A protein surface that mixes exposed hydrocarbon with carboxylates poses a double problem: a binder must cover the greasy side chains while giving the nearby charges partners to replace the water they lose. The DUF6894 domain-containing protein from Microvirga presents such a surface across a helix and its neighbouring strands and loops.

The target sequence was: MPRLFFHVRFDHHSRSRDELGLDFPDVETACAEAVRAAKDLRDEFVAQGQNLRDYVIEVENVSGELVFRLPFSELFDA

The starting binder, an antibody Fv, was: VH: EVQLQQSGPVLVKPGASVKISCKASGYLFTLLFMHWVRQSNGKSLEWIGRIFPNNGKTSYKHNFKDKASLTVDKSSSTAYMELHSLTSEDSAVYYCARGLLMYWGQGTTLTVSS VL: QAVVTQESALTTSPGETVTLTCRSSTGAVADNYVANWVQEKPDHLFTGLIAGTSKRVPGVPARFSGSLIGDKAALTITGAQTEDEAIYFCALSGKDVDVFGGGTKLTVL

Backbone model:
């Protein structure tokens, strides 16, 4: 089961690191969970009057390789 | 599965401070707000505040701004609430709840008694 | 500061449809808030039902639905069951603060 790390990038200069990570059956399952979490976070920030269009979730494996990238802008155009 | 495990019940004297913990598992801790809520004597719920674990930014209900301090430890996926200058009116059950109040901890009973 | 108002009590019967409402003193819920619905059962068991006004929490029975009706948020139970007897809280999430209603005690006879 790959362990994956879900970092949040606010801009080119700053990223909040997920230091613990989570184990998933595969990368596809992890990406689906990242999408769900991002939609829930979107709803909270919208309630707060904030816009997350420039935020990105970056998913890395234990080797630090980027395996999935989810720009929040993709959630607002659906 | 999502779990929020809170620290055990606390009995303290008036004027004390306490720190309640909420250990999160089964979800992406840094991506969702953590809320704190209390229920006194089986009454309605009071929202205390929230913290975004990603950056530590907090918001508090006005009447709790000087009463509560919210923090997180991202490396252990644990949220904390410190309550200050306790009085008997602060005796309640305190809950952590994950974003949009979807998942709740089991509660921490605080009793402030002389 | 907003006051969130819910019915104090409602009574229904098994199989009936019941709607609980949630109103803000500061204006229409649709314009200002995201509504969340939480169920309290005995021994302080809190379970989220509806988040984001209409999104059912995973594992919550399909008979629970959330919506907006006029200026209010609404929780509808279509085909109420005896185990739905509980206290239901509305929480309105706004710009700077979340506010709970007083809760609706639902009795299913």
């Amino acid at each position: 089961m790959p362990r994956l790390f879900f970092h949040v990038r606010f801009d080119h200069h700053s990223r909040s690191r997920d230091e613990l990570g989570l184990d998933f059956p595969d990368v596809e399952t992890a990406c689906a969970e990242a999408v769900r979490a991002a939609k829930d976070l979107r709803d909270e920030f919208v309630a707060q009057g904030q816009n997350l269009r420039d935020y990105v979730i970056e998913v890395e494996n234990v080797s630090g390789e980027l395996v999935f990238r989810l720009p929040f802008s993709e959630l607002f155009d659906a | 599965e999502v779990q929020l495990q809170q620290s055990g019940p606390v009995l303290v004297k008036p004027g004390a401070s306490v720190k309640i913990s909420c250990k999160a598992s089964g979800y992406l801790f840094t991506l969702l707000f953590m809320h704190w809520v209390r229920q006194s004597n089986g009454k309605s719920l009071e929202w205390i505040g929230r913290i975004f674990p990603n950056n530590g930014k907090t918001s508090y209900k006005h009447n709790f701004k000087d009463k509560a301090s919210l923090t997180v430890d991202k490396s252990s996926s644990t949220a904390y609430m410190e309550l200050h200058s306790l009085t008997s009116e602060d005796s309640a059950v305190y809950y952590c709840a994950r974003g949009l109040l979807m998942y709740w901890g089991q509660g921490t009973t605080l009793t402030v008694s002389s | 500061q907003a006051v969130v108002t819910q019915e104090s009590a409602l009574t229904t019967s098994p199989g009936e449809t019941v709607t609980l409402t949630c109103r803000s003193s500061t204006g229409a819920v649709a314009d200002n808030y995201v509504a969340n619905w939480v169920q309290e059962k005995p021994d302080h068991l809190f379970t989220g039902l509806i988040a984001g006004t209409s999104k059912r929490v995973p594992g919550v029975p399909a008979r629970f639905s959330g919506s907006l009706i006029g200026d209010k948020a609404a929780l509808t139970i279509t085909g109420a069951q005896t185990e739905d007897e509980a206290i239901y809280f509305c929480a309105l999430s706004g710009k700077d603060v979340d506010v709970f209603g007083g809760g609706t005690k639902l009795t299913v006879l």

All structures and binding outcomes here were predicted by computation, and none was measured. Binder residues are marked heavy or light, all others belong to the target, and numbering is sequential along each chain.

Once heavy F52→L and light V34→R were made, the binder was predicted to grip the target more loosely than the starting design, which remained the running best. Heavy F52 had rested against L41 and F45, and light V34 against A47. The mutant could not be placed reliably, so neither mutation could be blamed through its contacts.

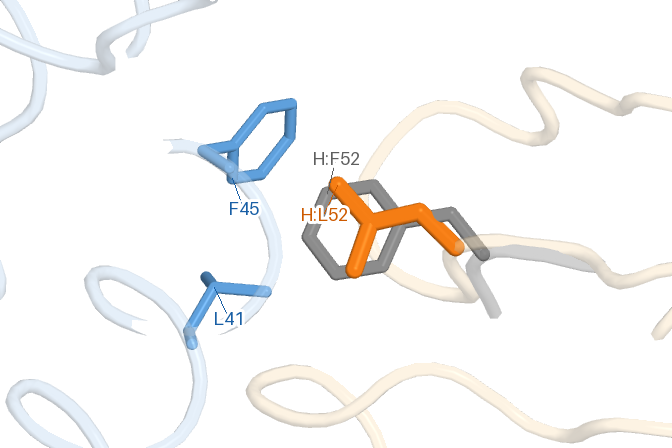
Heavy F52→L is shown beside L41 and F45, with the old side chain gray, the new one orange and target residues blue. Throughout, dashed lines are the polar contacts of just the one model drawn; the text counts only contacts that most of the models share.

Following heavy N54→S, predicted binding was essentially unaltered, and the mutation was not kept. Serine retained the V8 contact and backbone hydrogen bond to S16, gave up the other bond to S16, and reached F10. Gains and losses may have cancelled.

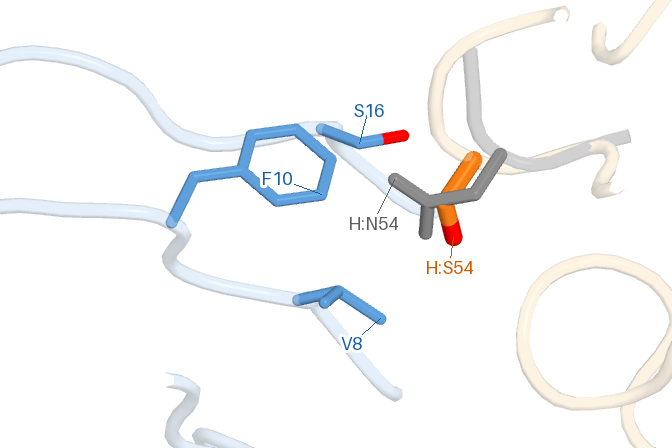
Heavy N54→S is shown with V8, F10 and S16.

With heavy M102→R, the binder ranked above the running best in predicted binding. Methionine had only grazed D40, whereas arginine formed a salt bridge with it. A positive side chain probably suited this acidic stretch of helix better than a neutral one. The mutation was carried forward.

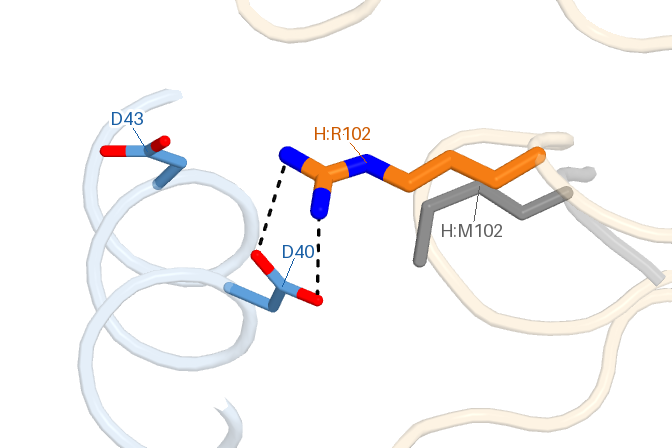
Heavy M102→R is shown with D40 and D43.

When the binder acquired heavy N54→H, the modelled complex became far more stable. Asparagine had contacted V8 and S16. Histidine still met both and hydrogen-bonded to S16, but also lay against R17 and D18 and bonded to the backbone of F6. Its ring apparently combined polar bonding with a broader surface than asparagine or serine offered. This mutant became the running best.

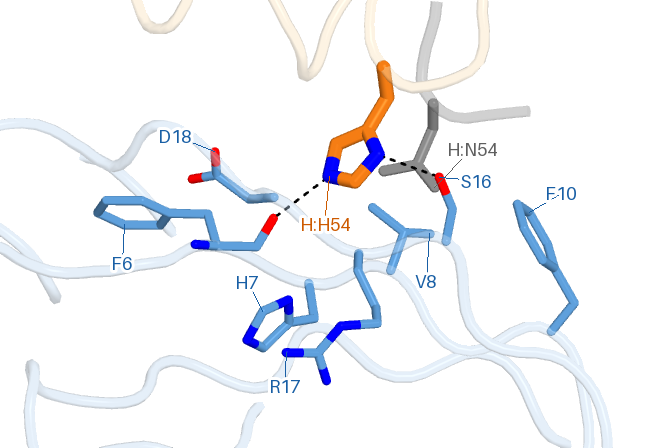
Heavy N54→H is shown with F6, V8, S16, R17 and D18.

According to the prediction, light K95→Y made the binder far worse at holding the target. Lysine in the running best and tyrosine in the mutant both merely brushed A47 and Q48, so the contacts did not explain the loss.

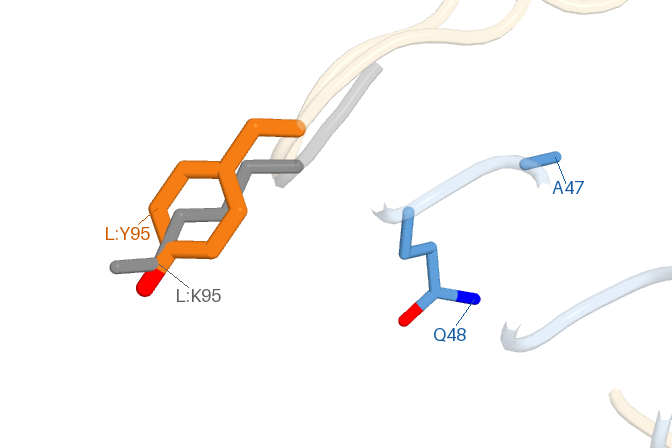
Light K95→Y is shown with A47 and Q48.

Once light V34→F and light S93→V were made, the predicted grip was far looser. Phenylalanine extended the old A47 contact to D43 and V46, while light residue 93 stayed at the fringe of A47. Wider contact thus did not guarantee a better design, although the two mutations could not be judged separately.

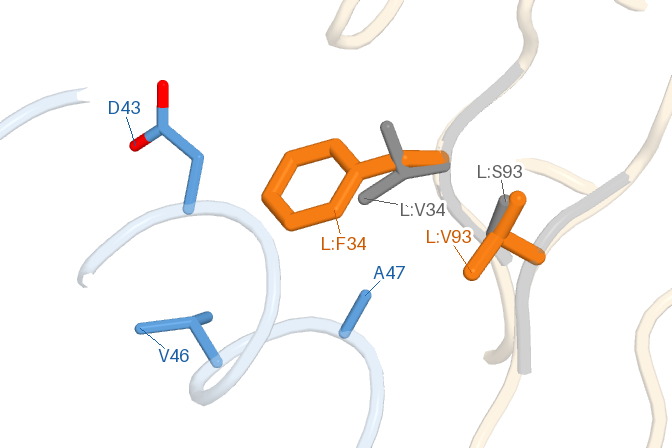
Light V34→F and light S93→V are shown with D43, V46 and A47, the old binder overlaid on the new pose.

Following heavy L31→V, computed binding was greatly reduced. Leucine had packed against F6 and A37, whereas valine met V8 instead, and heavy H54 lost its bond to the F6 backbone. The shorter side chain probably could not span the gap between strand and helix.

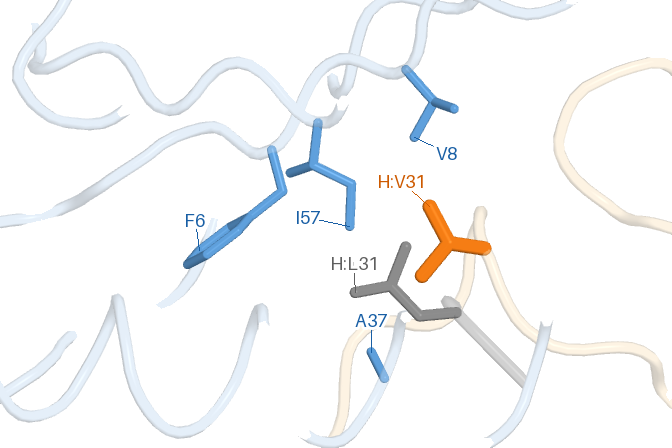
Heavy L31→V is shown with F6, V8, A37 and I57.

With heavy L31→K, the binder ranked far below the running best in predicted binding. Lysine reached F6, V8 and I57 but not A37, and the salt bridge from heavy R98 to D40 disappeared. Length alone seemed insufficient, perhaps because a charge is costly among nonpolar groups.

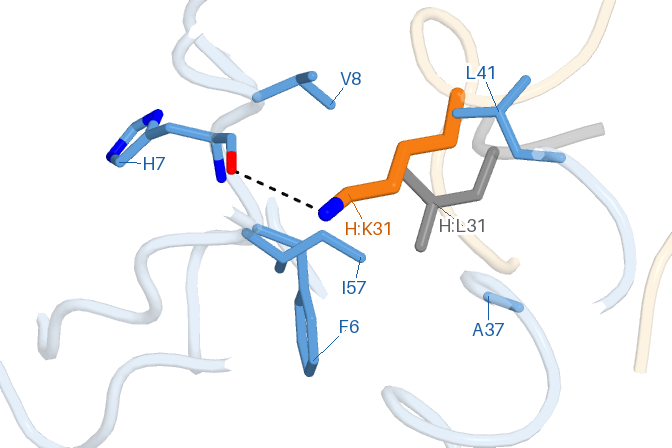
Heavy L31→K is shown with F6, V8, A37 and I57.

When the binder acquired heavy L28→I and heavy L32→T, the complex was predicted to be more stable. Isoleucine kept F6 and E33 and exchanged A37 for L22 and F24. Threonine scarcely met D40, where leucine had covered D40 and L41, and heavy L31 gained I57. Better hydrophobic packing may have outweighed the lost contact, but neither mutation was tested alone. Both entered the running best.

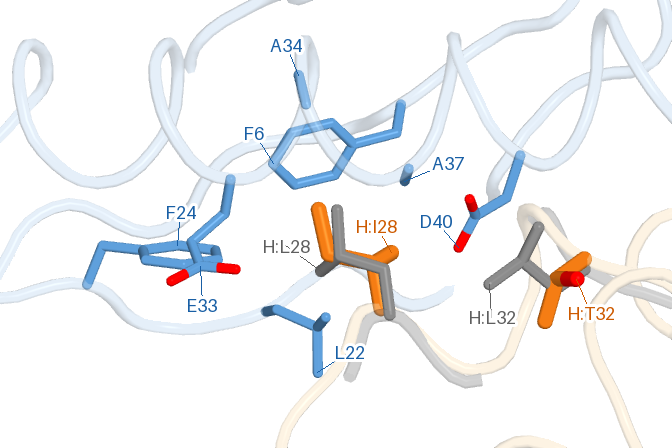
Heavy L28→I and heavy L32→T are shown with F6, L22, F24, E33, A37 and D40.

According to the prediction, heavy R50→G with heavy L100→F made the binder far worse at holding the target. Glycine surrendered the arginine's contact with Q48, while phenylalanine preserved the leucine's contacts with D43 and E44. Heavy F33 also left L41, and heavy R98 lost its bridge to D40. Either mutation could have disturbed these neighbours.

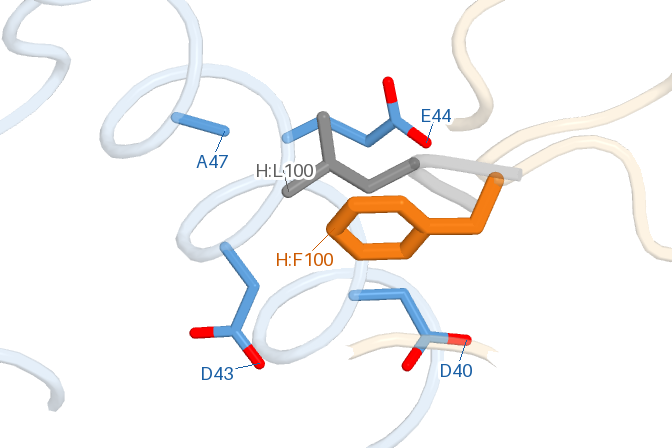
Heavy L100→F is shown with D40, D43, E44 and A47.

Once the reversion heavy H54→N was made, the binder was expected to grip far more loosely. Asparagine touched V8 and F10 and made a backbone hydrogen bond to S16, but lacked the histidine's hold on R17, D18 and the F6 backbone. This supported the earlier inference about the ring.

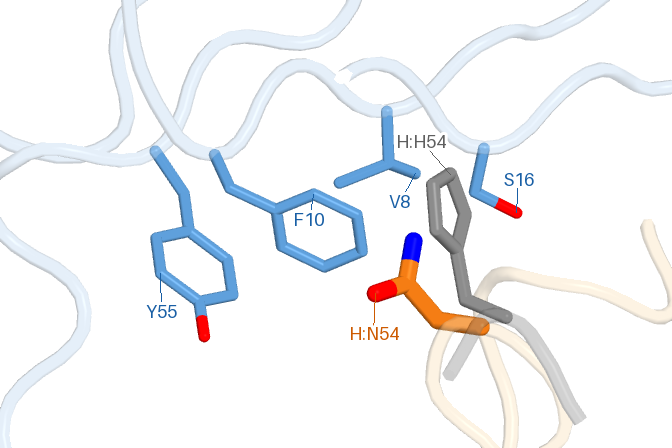
Heavy H54→N is shown with V8, F10 and S16, the old binder overlaid on the new pose.

Following heavy N55→Q, predicted binding fell sharply. Asparagine had hardly touched S16, whereas glutamine packed against F10 and hydrogen-bonded to target Y55. Elsewhere, heavy I28 lost L22, heavy F33 lost Q48 and heavy L100 lost D43, suggesting that the local gain came at the expense of the wider fit.

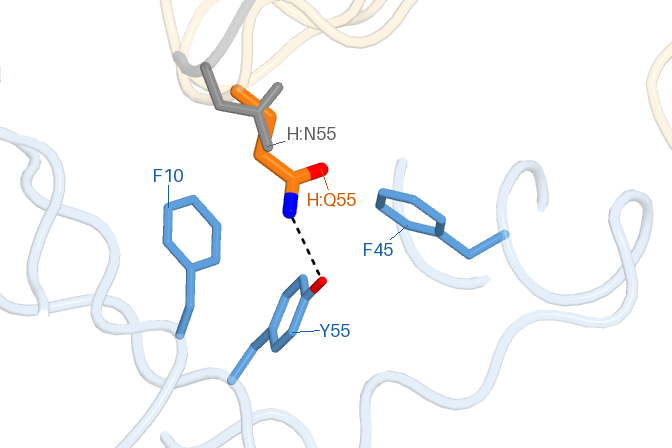
Heavy N55→Q is shown with target F10, F45 and Y55, the old binder overlaid on the new pose.

With heavy L100→Y and light S93→L, the binder ranked far below the running best in computed binding. Tyrosine still lay against D43 and E44 but lacked the backbone hydrogen bond to E44, while light residue 93 still only skimmed A47. Light K55 also lost its salt bridge to D77. Added bulk at either position may have displaced these polar partners.

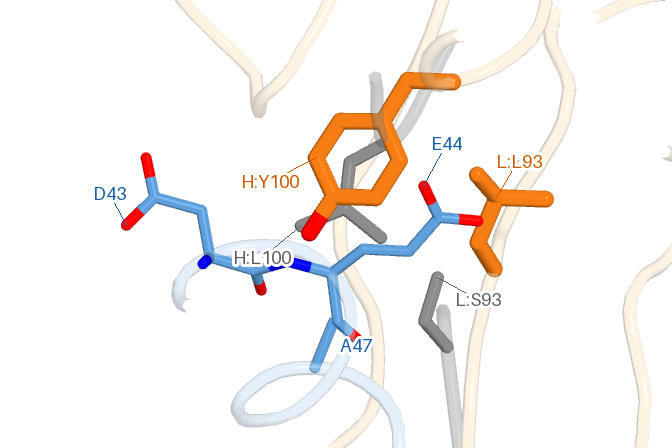
Heavy L100→Y and light S93→L are shown with D43, E44 and A47.

When the binder acquired heavy I28→V, the modelled complex became far less stable. Isoleucine had contacted F6, L22, F24 and E33, but valine retained only F6. Since both branch at the beta carbon, the reach of isoleucine's extra carbon was the likely difference.

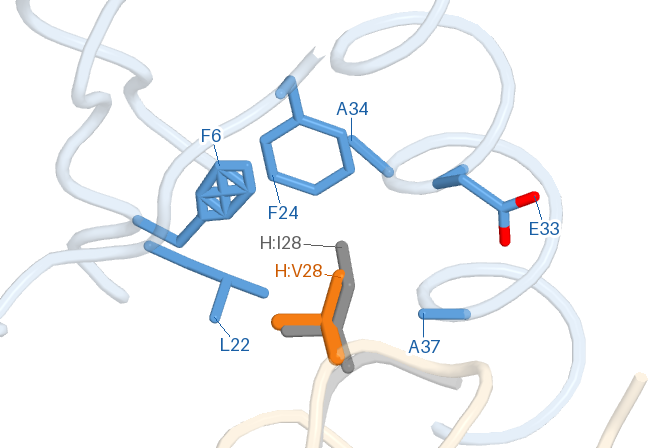
Heavy I28→V is shown with F6, L22, F24 and E33.

According to the prediction, heavy L31→V with heavy L100→V left the binder far worse at holding the target. Heavy V31 traded F6, A37 and I57 for V8, and heavy V100 kept E44 but lost D43. The result echoed the earlier valine at heavy 31, leaving the effect of heavy V100 uncertain.

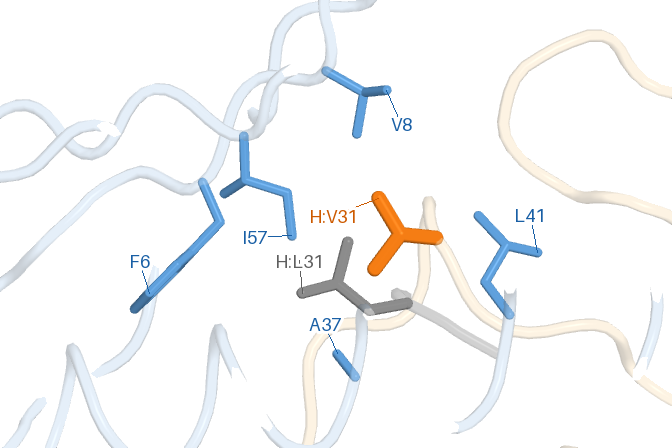
Heavy L31→V is shown with F6, V8, A37, L41 and I57.

Once heavy L31→N was made, the computed grip was far looser. Leucine's packing against F6, A37 and I57 gave way to glancing contact with F6, V8, A37 and L41, and the binder shifted. Asparagine is close to leucine in size, so its polar amide was the probable difficulty.

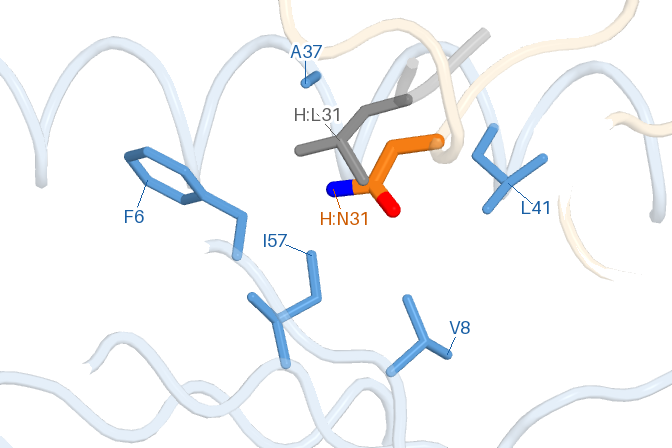
Heavy L31→N is shown with F6, V8, A37, L41 and I57.

Following heavy R98→P and heavy R102→I, predicted binding was greatly reduced. Both arginines had formed salt bridges with D40, and heavy R102 also with D43. No dependable pose emerged for the mutant. Loss of positive charge was a plausible cause, as was distortion of the loop by proline.

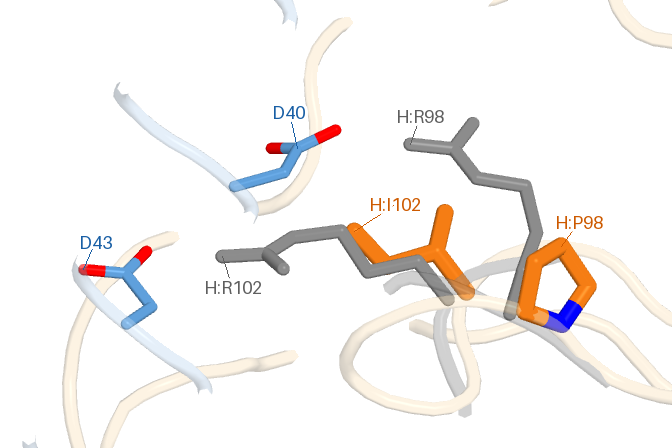
Heavy R98→P and heavy R102→I are shown with D40 and D43, the mutant overlaid on the earlier design's pose.

With heavy L31→F and light G94→L, the binder ranked far below the running best in predicted binding. Phenylalanine kept leucine's partners and added V8, but heavy I28 lost F24 and E33, and heavy H54 lost its bond to F6. Light G94 had grazed A47 and Q48, and its replacement grazed only A47. The ring may have crowded its neighbours, though the light mutation could also have contributed.

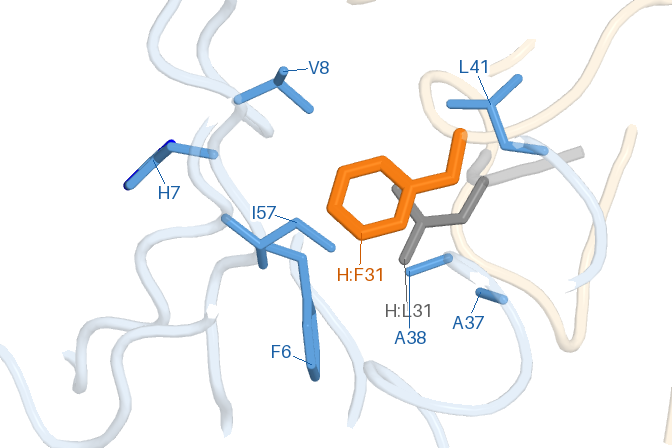
Heavy L31→F is shown with F6, V8, A37 and I57.

The best design overall carried heavy L28→I, L32→T, N54→H and M102→R. It was predicted to bind far better than the start, with a confidently modelled interface.

Its sequence was: VH: EVQLQQSGPVLVKPGASVKISCKASGYIFTLTFMHWVRQSNGKSLEWIGRIFPHNGKTSYKHNFKDKASLTVDKSSSTAYMELHSLTSEDSAVYYCARGLLRYWGQGTTLTVSS VL: QAVVTQESALTTSPGETVTLTCRSSTGAVADNYVANWVQEKPDHLFTGLIAGTSKRVPGVPARFSGSLIGDKAALTITGAQTEDEAIYFCALSGKDVDVFGGGTKLTVL

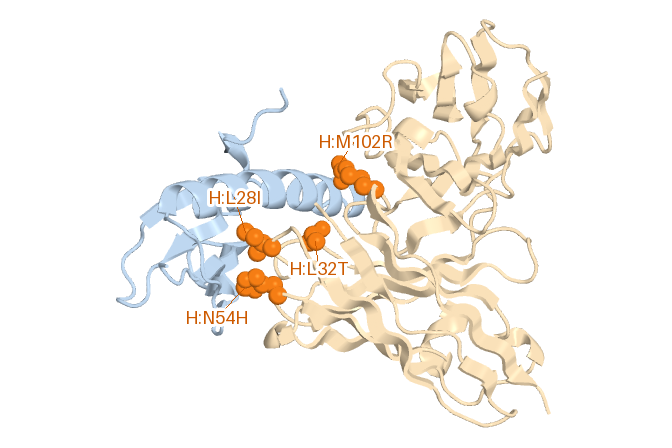
The final complex is shown with the target pale blue, the binder pale orange and the side chains that differ from the start as orange spheres.

The predictions favored closely fitted aliphatic side chains on this target's hydrophobic patch: isoleucine at heavy 28 against F6, L22 and F24, and leucine at heavy 31 among F6, A37 and I57. They favored histidine at heavy 54 for bonding to S16 and the F6 backbone, and arginine at heavy 102, beside heavy R98, facing the acidic D40 and D43. The rest of the helix was held by aromatic heavy F33 and F52 over L41 and F45, hydrogen bonds from heavy H35 and the heavy L100 backbone to E44, heavy R50 on Q48, light V34 on A47, and light K55 paired with D43, although none of these was varied alone.

The predictions disfavored shortening heavy 28 or 31, placing charge or an amide at heavy 31, glutamine at heavy 55 and tyrosine at light 95. Paired mutations that removed the arginines facing D40 or enlarged light residues near A47 also fared poorly. Added contacts often brought no predicted benefit when established ones were lost elsewhere.